# An antibody Fv against an HPt domain-containing protein

A tryptophan, the only one in the target sequence, sits near the end of a helix in this HPt domain-containing protein. Around it lies a largely helical site of mixed hydrophobic and charged residues. Every structure and binding effect described here is computed rather than measured.

Target: MVDQVAVLLPDESAGLEPERLEALYARLGPKEGEDVVCRAMEELAFRLGQAQRFHDAGDDDGLIGCIRALGAIADQIGMCALRRVAEDVVQCARDGDPVALAATLARLARLGERSLYAIWDLQDVTV

Starting Fv: VH: EVQLQESGPSLVKPSQTLSLTCSVTGVSITSRFLNWIRKFPGNKFEYMGYIFSADLISYNPSLKSRISFTRDTSKNQFYLKLNSVTTEDTATYYCAIQEVGIWGAGTTVTVSS VL: DVVMTQSPVSLPVSLGDQASISCRSSQSVDDEVYKNGLHWFLQKPGQSPKLLIYKASNRASGVPDRFSGSGSGTDFTFKISRVEAEDLGVYFCFQLLEGPITFGGGTKLEIK

The two are predicted to dock like this:
């Protein structure tokens, strides 16, 4: 196995916990594990889009629910940095700070894209 | 082996819509960033944007009013439409996946009357 | 948009020479979490682009070890330790961290 990002590199340790994916693949095998990861990634993409729509509509309750679900999915597949930023978005929404909410939501969106890229980067290197 | 292949017209008239297809073999397009890039004469590349899913699409702002992306996971294909083309849109068009690490062969499109 | 500036535009070499290409970005392309959003690819005449180096310094699968990359922030370097005939073509850097992906203008590696 080529070791670029199948084992966490120091400069990527804050973004992914590869042991979560390794455990998932060990339990389910490569095919079922990939299916679970792909479904989680599609759900993350859906939630990122919905979060922006809730925010644009001023629906903070919908936003909080959406972001908490996003954080849970991120946690399931080892996207630890994304999970932490999701917690920050929820806190900003609860605090009622519209400037901090907009800033942390923008950070969540950017980090979400990078995390979705990074998960395939791991798999590409190991192929 | 993962392969991408662009297809579509090689000649399009000004003001028409350019439609291109990227056909992917060797890997599913599901849960992947599906990119379009073009190369103008003179070795200038321009990133056009990506589609990940119907809920996550990004367009280069320079093209935002004229461009749309779709995909069909059952055919393992994704698509580009570029409206109202001009001669400035003459380029070789590429599709790419995996952080723009795997590219198609490219298809040259000339916009000319 | 992040502007990527490559130099030189043309790099004539003899086979066996070392080659060095610079890429500079108008702002940092290091991601806070995932680091090093700078990549290098080669396009040979009549061929599709081929990724060589990703995240500034990592060789893509099947890329010979005579190719290397280094740098961080806004200043990046790509090197070929010993140029072979199959290395001729145009080398590009690109970033994929901020705004739309943007590309350098290319460096043509050619025989003196």
């Amino acid at each position: 196995m080529v070791d670029q990002v199948a084992v966490l590199l120091p400069d990527e340790s804050a973004g992914l916990e590869p042991e979560r994916l390794e455990a998932l693949y060990a339990r389910l095998g490569p095919k079922e594990g990939e299916d679970v990861v792909c479904r989680a990634m599609e759900e993350l993409a859906f939630r990122l889009g919905q979060a922006q729509r809730f925010h644009d509509a001023g629906d903070d309750d919908g936003l909080i629910g959406c972001i908490r679900a996003l954080g849970a999915i991120a946690d399931q597949i080892g996207m630890c940095a994304l999970r932490r930023v999701a917690e920050d978005v929820v806190q900003c929404a609860r605090d009622g700070d519209p400037v901090a909410l907009a800033a942390t939501l923008a950070r969540l969106a950017r980090l979400g894209e990078r995390s979705l890229y990074a998960i395939w980067d791991l798999q590409d290197v190991t192929v | 082996e993962v392969q991408l292949q662009e297809s579509g017209p090689s000649l399009v008239k000004p003001s028409q819509t350019l439609s291109l297809t990227c056909s992917v073999t060797g890997v599913s397009i599901t849960s992947r960033f599906l990119n379009w890039i073009r190369k103008f004469p003179g070795n200038k590349f321009e990133y056009m944007g990506y589609i990940f899913s119907a809920d996550l699409i990004s367009y280069n702002p320079s093209l935002k009013s004229r461009i749309s992306f779709t995909r069909d996971t059952s055919k393992n294909q994704f698509y580009l439409k570029l409206n109202s083309v001009t001669t400035e849109d003459t380029a070789t068009y590429y599709c790419a996946i995996q952080e723009v690490g795997i590219w198609g062969a490219g298809t040259t499109v000339t916009v000319s009357s | 948009d992040v502007v990527m500036t490559q130099s030189p535009v043309s790099l004539p070499v003899s086979l066996g020479d070392q080659a060095s290409i610079s890429c500079r970005s108008s702002q940092s392309v290091d991601d806070e979490v995932y680091k090093n959003g700078l990549h290098w690819f080669l396009q040979k005449p009549g061929q599709s682009p081929k990724l060589l180096i990703y995240k500034a310094s990592n060789r893509a699968s099947g890329v010979p070890d005579r190719f290397s990359g280094s740098g961080s922030g806004t200043d990046f370097t790509f090197k070929i330790s010993r140029v072979e005939a199959e290395d001729l073509g145009v080398y590009f850097c690109f970033q994929l961290l901020e705004g739309p992906i943007t590309f350098g203008g290319g460096t043509k590696l050619e025989i003196k």

HC and LC mark the binder's heavy and light chains, each numbered sequentially. Each variant is built on and compared with the working design, the best so far.

## CDR-L1, CDR-L3 and CDR-H2

Changing LC lysine 35 to arginine and LC leucine 97 to alanine would impair recognition of the target. True? Not true; predicted recognition stays steady. LC Arg35 reaches target Asp11, whereas the lysine has no stable partner. In CDR-L3, LC Ala97 trades the leucine's packing on target Arg114 for a backbone hydrogen bond to it. Gains and losses may cancel, and neither change is kept.

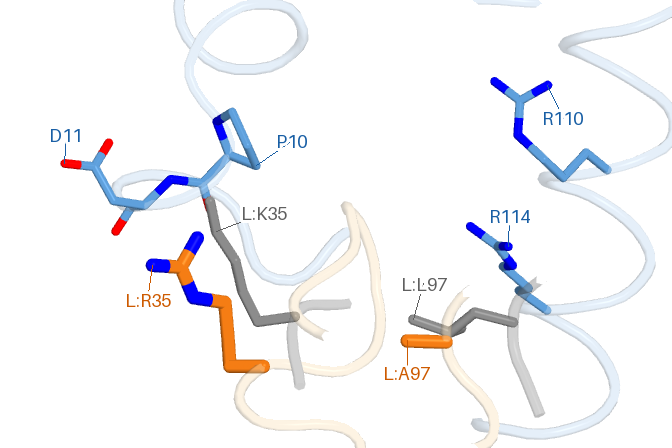
LC leucine 97 to alanine and LC lysine 35 to arginine near target Asp11 and Arg114, with old side chains gray, new ones orange and target residues blue. Dashes in these pictures mark polar contacts in a single prediction; the description keeps to bonds found in a majority of the models.

True or false: with LC valine 33 to histidine, the binder no longer binds as well as the working design? False; it is predicted to bind about as well. Both CDR-L1 residues rest on target Ala81 and Leu111. Histidine gives up target Ala14 but hydrogen-bonds to target Arg107 and, backbone to backbone, to target Gly15. The extra bonds bring no evident gain, perhaps because water can supply similar ones, and valine stays.

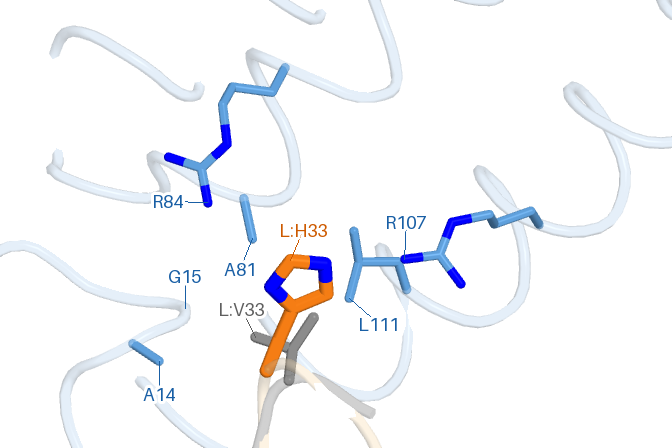
LC valine 33 to histidine among target Ala14, Gly15, Ala81, Arg107 and Leu111.

Would ordering HC phenylalanine 52 to isoleucine give a better binder? No, a far worse one is predicted. The CDR-H2 ring lies against target Met41, Glu42, Ala45 and Leu116, spanning two helices. With isoleucine, the binder cannot be placed reliably. A shorter, branched side chain presumably cannot cover the same surface, so phenylalanine remains.

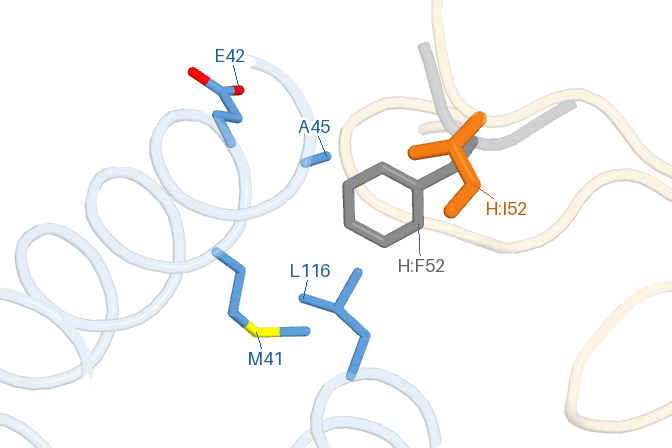
HC phenylalanine 52 to isoleucine beside target Met41, Glu42, Ala45 and Leu116.

What does LC glutamate 98 to glutamine do to target engagement? Probably little, by the prediction. The glutamate's salt bridge to target Arg110 disappears, and the neutral amide finds no lasting partner. HC Asp55 also loses its bridge to target Arg53, while HC Gln98 gains contact with target Trp120. These charge pairs seem to contribute modestly, and the change is dropped.

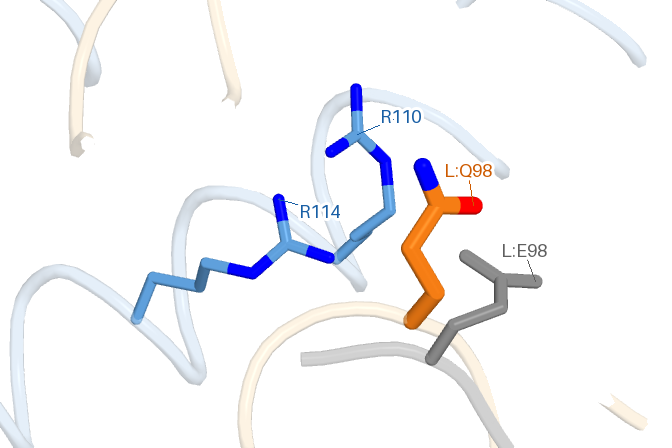
LC glutamate 98 to glutamine near target Arg110 and Arg114.

Changing LC glycine 99 to glutamine would impair recognition. Is that so? No; recognition is predicted to improve. Glycine makes no consistent contact, and glutamine only grazes target Glu113, too little to explain the gain. Replacing a flexible glycine may steady CDR-L3. This variant becomes the working design.

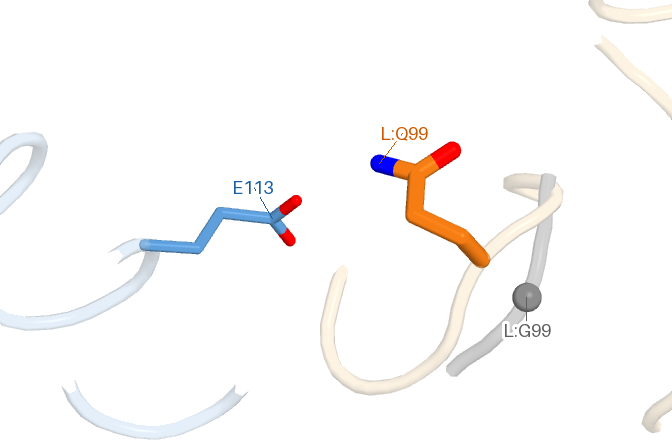
LC glycine 99 to glutamine beside target Glu113.

## Around target Trp120 and Tyr117

True or false: HC serine 31 to alanine leaves the binder holding the target less well? False; the model has it binding better. In CDR-H1, serine hydrogen-bonds to target Glu42 and the backbone of target Cys38. Alanine has no hydroxyl, but it still nestles against target Cys38 and Met41, and its backbone bonds to target Glu42 and Trp120. A methyl group likely suits these sulfur-containing neighbours and avoids the cost of stripping water from a hydroxyl. The change is carried forward.

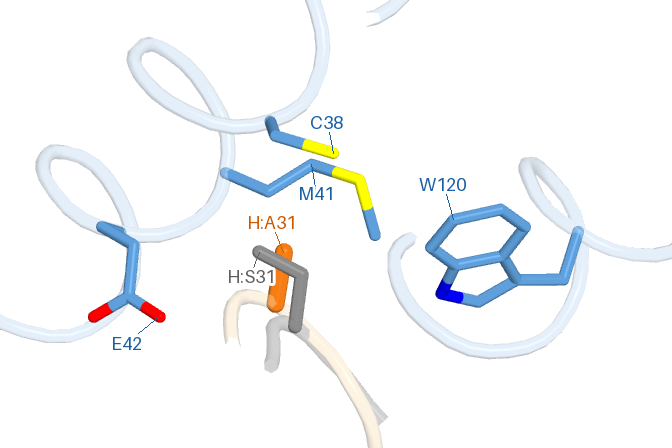
HC serine 31 to alanine among target Cys38, Met41, Glu42 and Trp120.

Would HC phenylalanine 33 to arginine be worth ordering? No, it gives a worse binder in the prediction. The CDR-H1 phenylalanine covers target Glu113, Leu116 and Tyr117. Arginine retains only the tyrosine and forms no salt bridge with the glutamate. This patch appears to prefer a hydrophobic ring to a charge, and the ring stays.

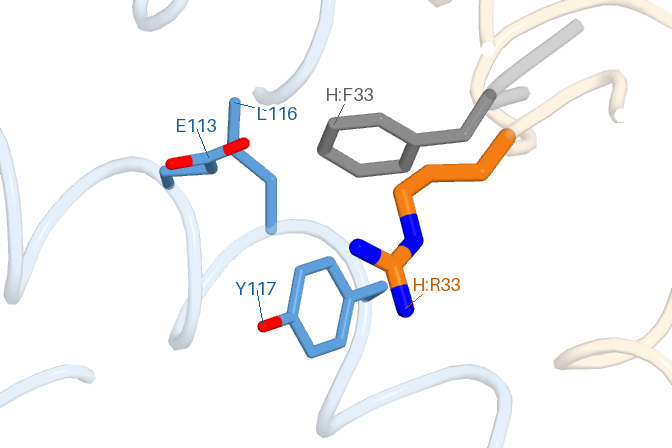
HC phenylalanine 33 to arginine beside target Glu113, Leu116 and Tyr117.

How does engagement respond to HC glutamine 98 to glycine together with LC tyrosine 34 to leucine? It is predicted to strengthen. In CDR-H3, the glutamine's contact with target Val125 gives way to glancing contacts with target Tyr117 and Val127. In CDR-L1, leucine keeps the tyrosine's current partners, target Tyr117 and Ala118, and adds target Arg114. Nearby, LC Lys35 gains a salt bridge to target Glu12, while LC Val33 leaves target Leu111. Smaller residues may let the loops settle better, but neither change can be credited alone. Both enter the working design.

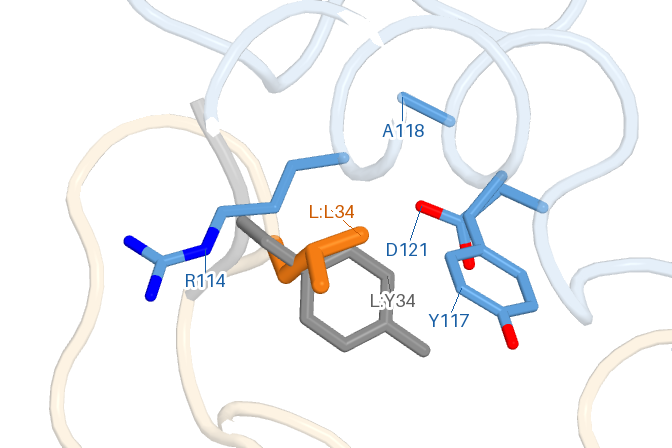
LC tyrosine 34 to leucine beside target Arg114, Tyr117 and Ala118.

Changing HC glutamate 99 to methionine would impair recognition. True? Not true; computed recognition holds steady. Methionine keeps the CDR-H3 contact with target Tyr117 and removes a negative charge close to target Asp121. However, a backbone hydrogen bond to target Val127 goes, as does the LC Lys35 bridge. Relief from repulsion may offset these losses, and glutamate is retained.

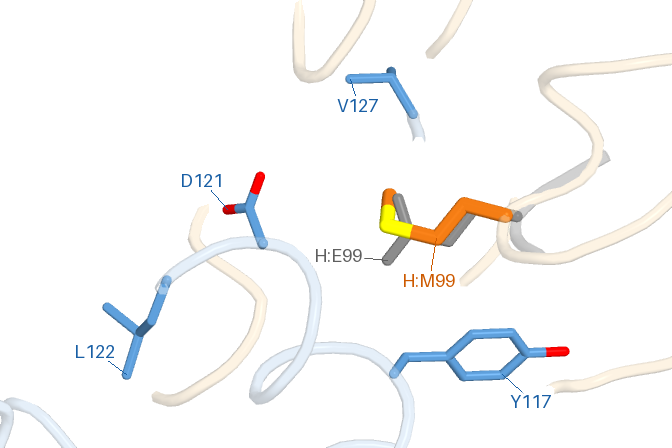
HC glutamate 99 to methionine near target Tyr117, Asp121 and Val127.

## Along the target's helices

True or false: with HC alanine 31 to phenylalanine and HC aspartate 55 to tryptophan, the binder no longer binds as well? True; predicted binding is far weaker. HC Phe31 presses on target Cys38, Met41, Glu42 and Trp120 without alanine's backbone hydrogen bonds. In CDR-H2, HC Trp55 keeps the contact with target Phe46 but cannot form the salt bridge to target Arg53. The binder shifts, making new contacts but separating HC Phe52 from target Met41 and HC Arg71 from target Glu42. Crowding is plausible, though either change could be responsible. Both are discarded.

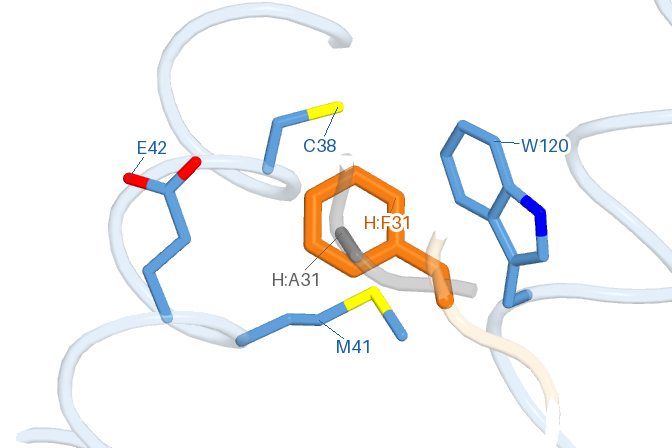
HC alanine 31 to phenylalanine among target Cys38, Met41, Glu42 and Trp120.

Would ordering HC phenylalanine 33 to aspartate with HC aspartate 55 to tyrosine give a better binder? No, a much worse one is expected, and no dependable binding geometry emerges. Aspartate replaces the ring covering target Leu116 and Tyr117, and could repel target Glu113. Tyrosine removes the charge that pairs with target Arg53. The damage cannot be apportioned, although it fits the earlier result with HC Arg33. Neither change is kept.

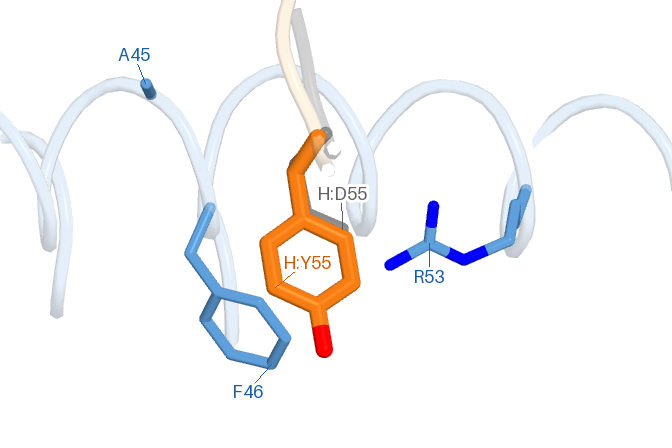
HC aspartate 55 to tyrosine near target Ala45, Phe46 and Arg53, with the variant laid onto the earlier design's pose.

What follows for engagement from HC phenylalanine 52 to tyrosine plus LC tyrosine 54 to threonine? Far weaker engagement is predicted. HC Tyr52 still meets target Ala45 and Leu116 but loses Met41 and Glu42. LC position 54, in the framework, has no stable target contact either way. Elsewhere, the LC Lys35 bridge breaks and LC Leu97 leaves target Arg114. Given the isoleucine result, a poor fit at HC position 52 is the likelier cause, though the threonine may contribute. The pair is set aside.

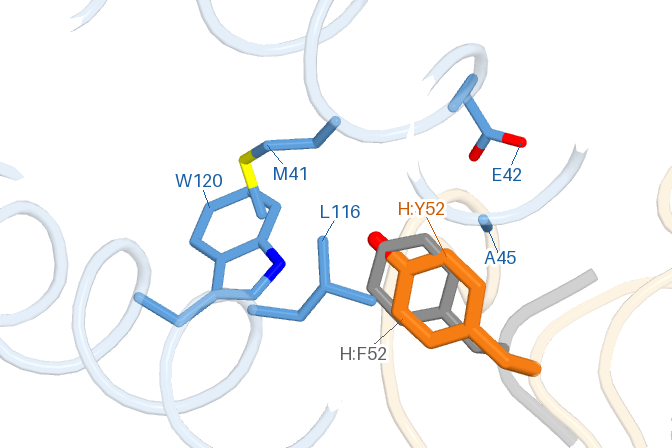
HC phenylalanine 52 to tyrosine beside target Met41, Glu42, Ala45 and Leu116.

Changing HC threonine 30 to valine would impair recognition. Is that true? No; modelled recognition is about the same. The CDR-H1 threonine just brushes target Glu42, and the similarly shaped valine sits more fully against it. The LC Lys35 bridge is again absent. The hydroxyl seems unimportant here, and without a gain, threonine stays.

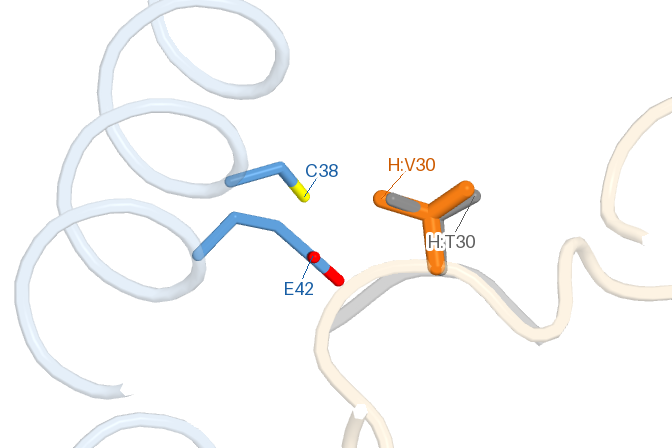
HC threonine 30 to valine near target Cys38 and Glu42.

## Near the target's C-terminal tail

True or false: HC serine 53 to glycine with LC tyrosine 54 to tryptophan weakens binding? False; predicted binding is comparable. In CDR-H2, serine skims target Glu42 and Ala45, and glycine only the former. LC Trp54 reaches target Asp121 and Thr126, which tyrosine does not. Other packing contacts appear and the LC Lys35 bridge lapses. Contact with a possibly mobile tail may be worth little, and neither change is adopted.

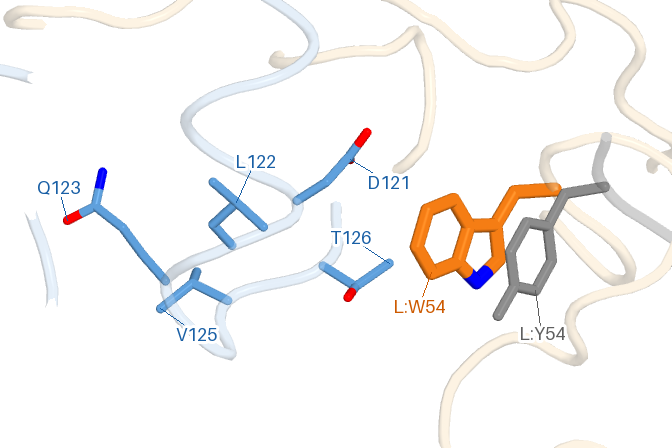
LC tyrosine 54 to tryptophan beside target Asp121 and Thr126.

Would ordering HC valine 100 to glycine give a better binder? No, an equivalent one is predicted, so valine stays. Glycine loses only a faint CDR-H3 contact with target Val127. The LC Lys35 bridge to target Glu12 vanishes once more without an apparent penalty, suggesting that it is dispensable.

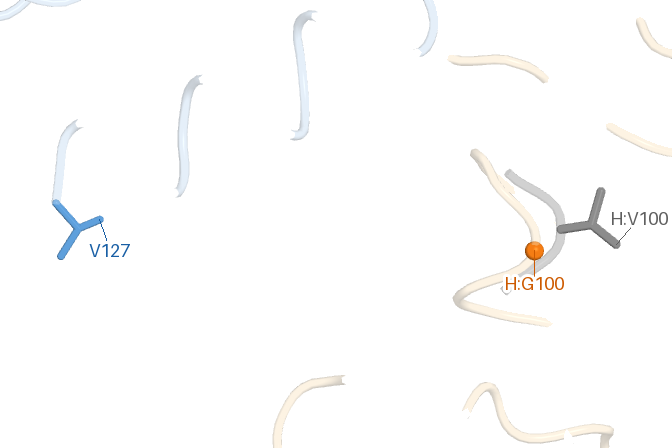
HC valine 100 to glycine near target Val127.

## What the target asks of a binder

The best design combines LC glycine 99 to glutamine, HC serine 31 to alanine, HC glutamine 98 to glycine and LC tyrosine 34 to leucine. It is predicted to bind far better than the start, with a confidently modelled interface.

Final Fv: VH: EVQLQESGPSLVKPSQTLSLTCSVTGVSITARFLNWIRKFPGNKFEYMGYIFSADLISYNPSLKSRISFTRDTSKNQFYLKLNSVTTEDTATYYCAIGEVGIWGAGTTVTVSS VL: DVVMTQSPVSLPVSLGDQASISCRSSQSVDDEVLKNGLHWFLQKPGQSPKLLIYKASNRASGVPDRFSGSGSGTDFTFKISRVEAEDLGVYFCFQLLEQPITFGGGTKLEIK

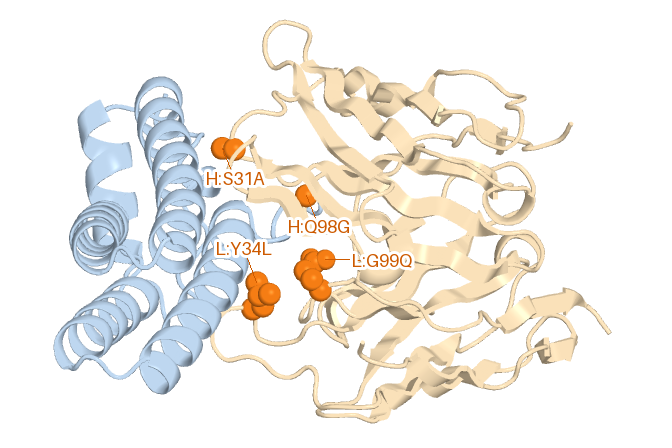
The final complex, with the target pale blue, the binder pale orange and side chains that differ from the start as orange spheres.

The predictions favor phenylalanine at HC 52, against target Met41, Glu42, Ala45 and Leu116, and at HC 33, against target Glu113, Leu116 and Tyr117. Beside target Cys38 and Met41, they favor a small nonpolar residue at HC 31 whose backbone can bond to target Glu42 and Trp120. They also favor glutamine over glycine at LC 99, and LC Leu34 on target Arg114, Tyr117 and Ala118 in combination with HC Gly98.

They argue against charge at HC 33 and against replacing HC Phe52, even with a similar residue. Large rings at HC 31 or HC 55 are suspect, though seen only in paired changes, so keeping HC Asp55 opposite target Arg53 is the cautious choice. Extra contacts at the rim or along the target's tail bring little predicted benefit.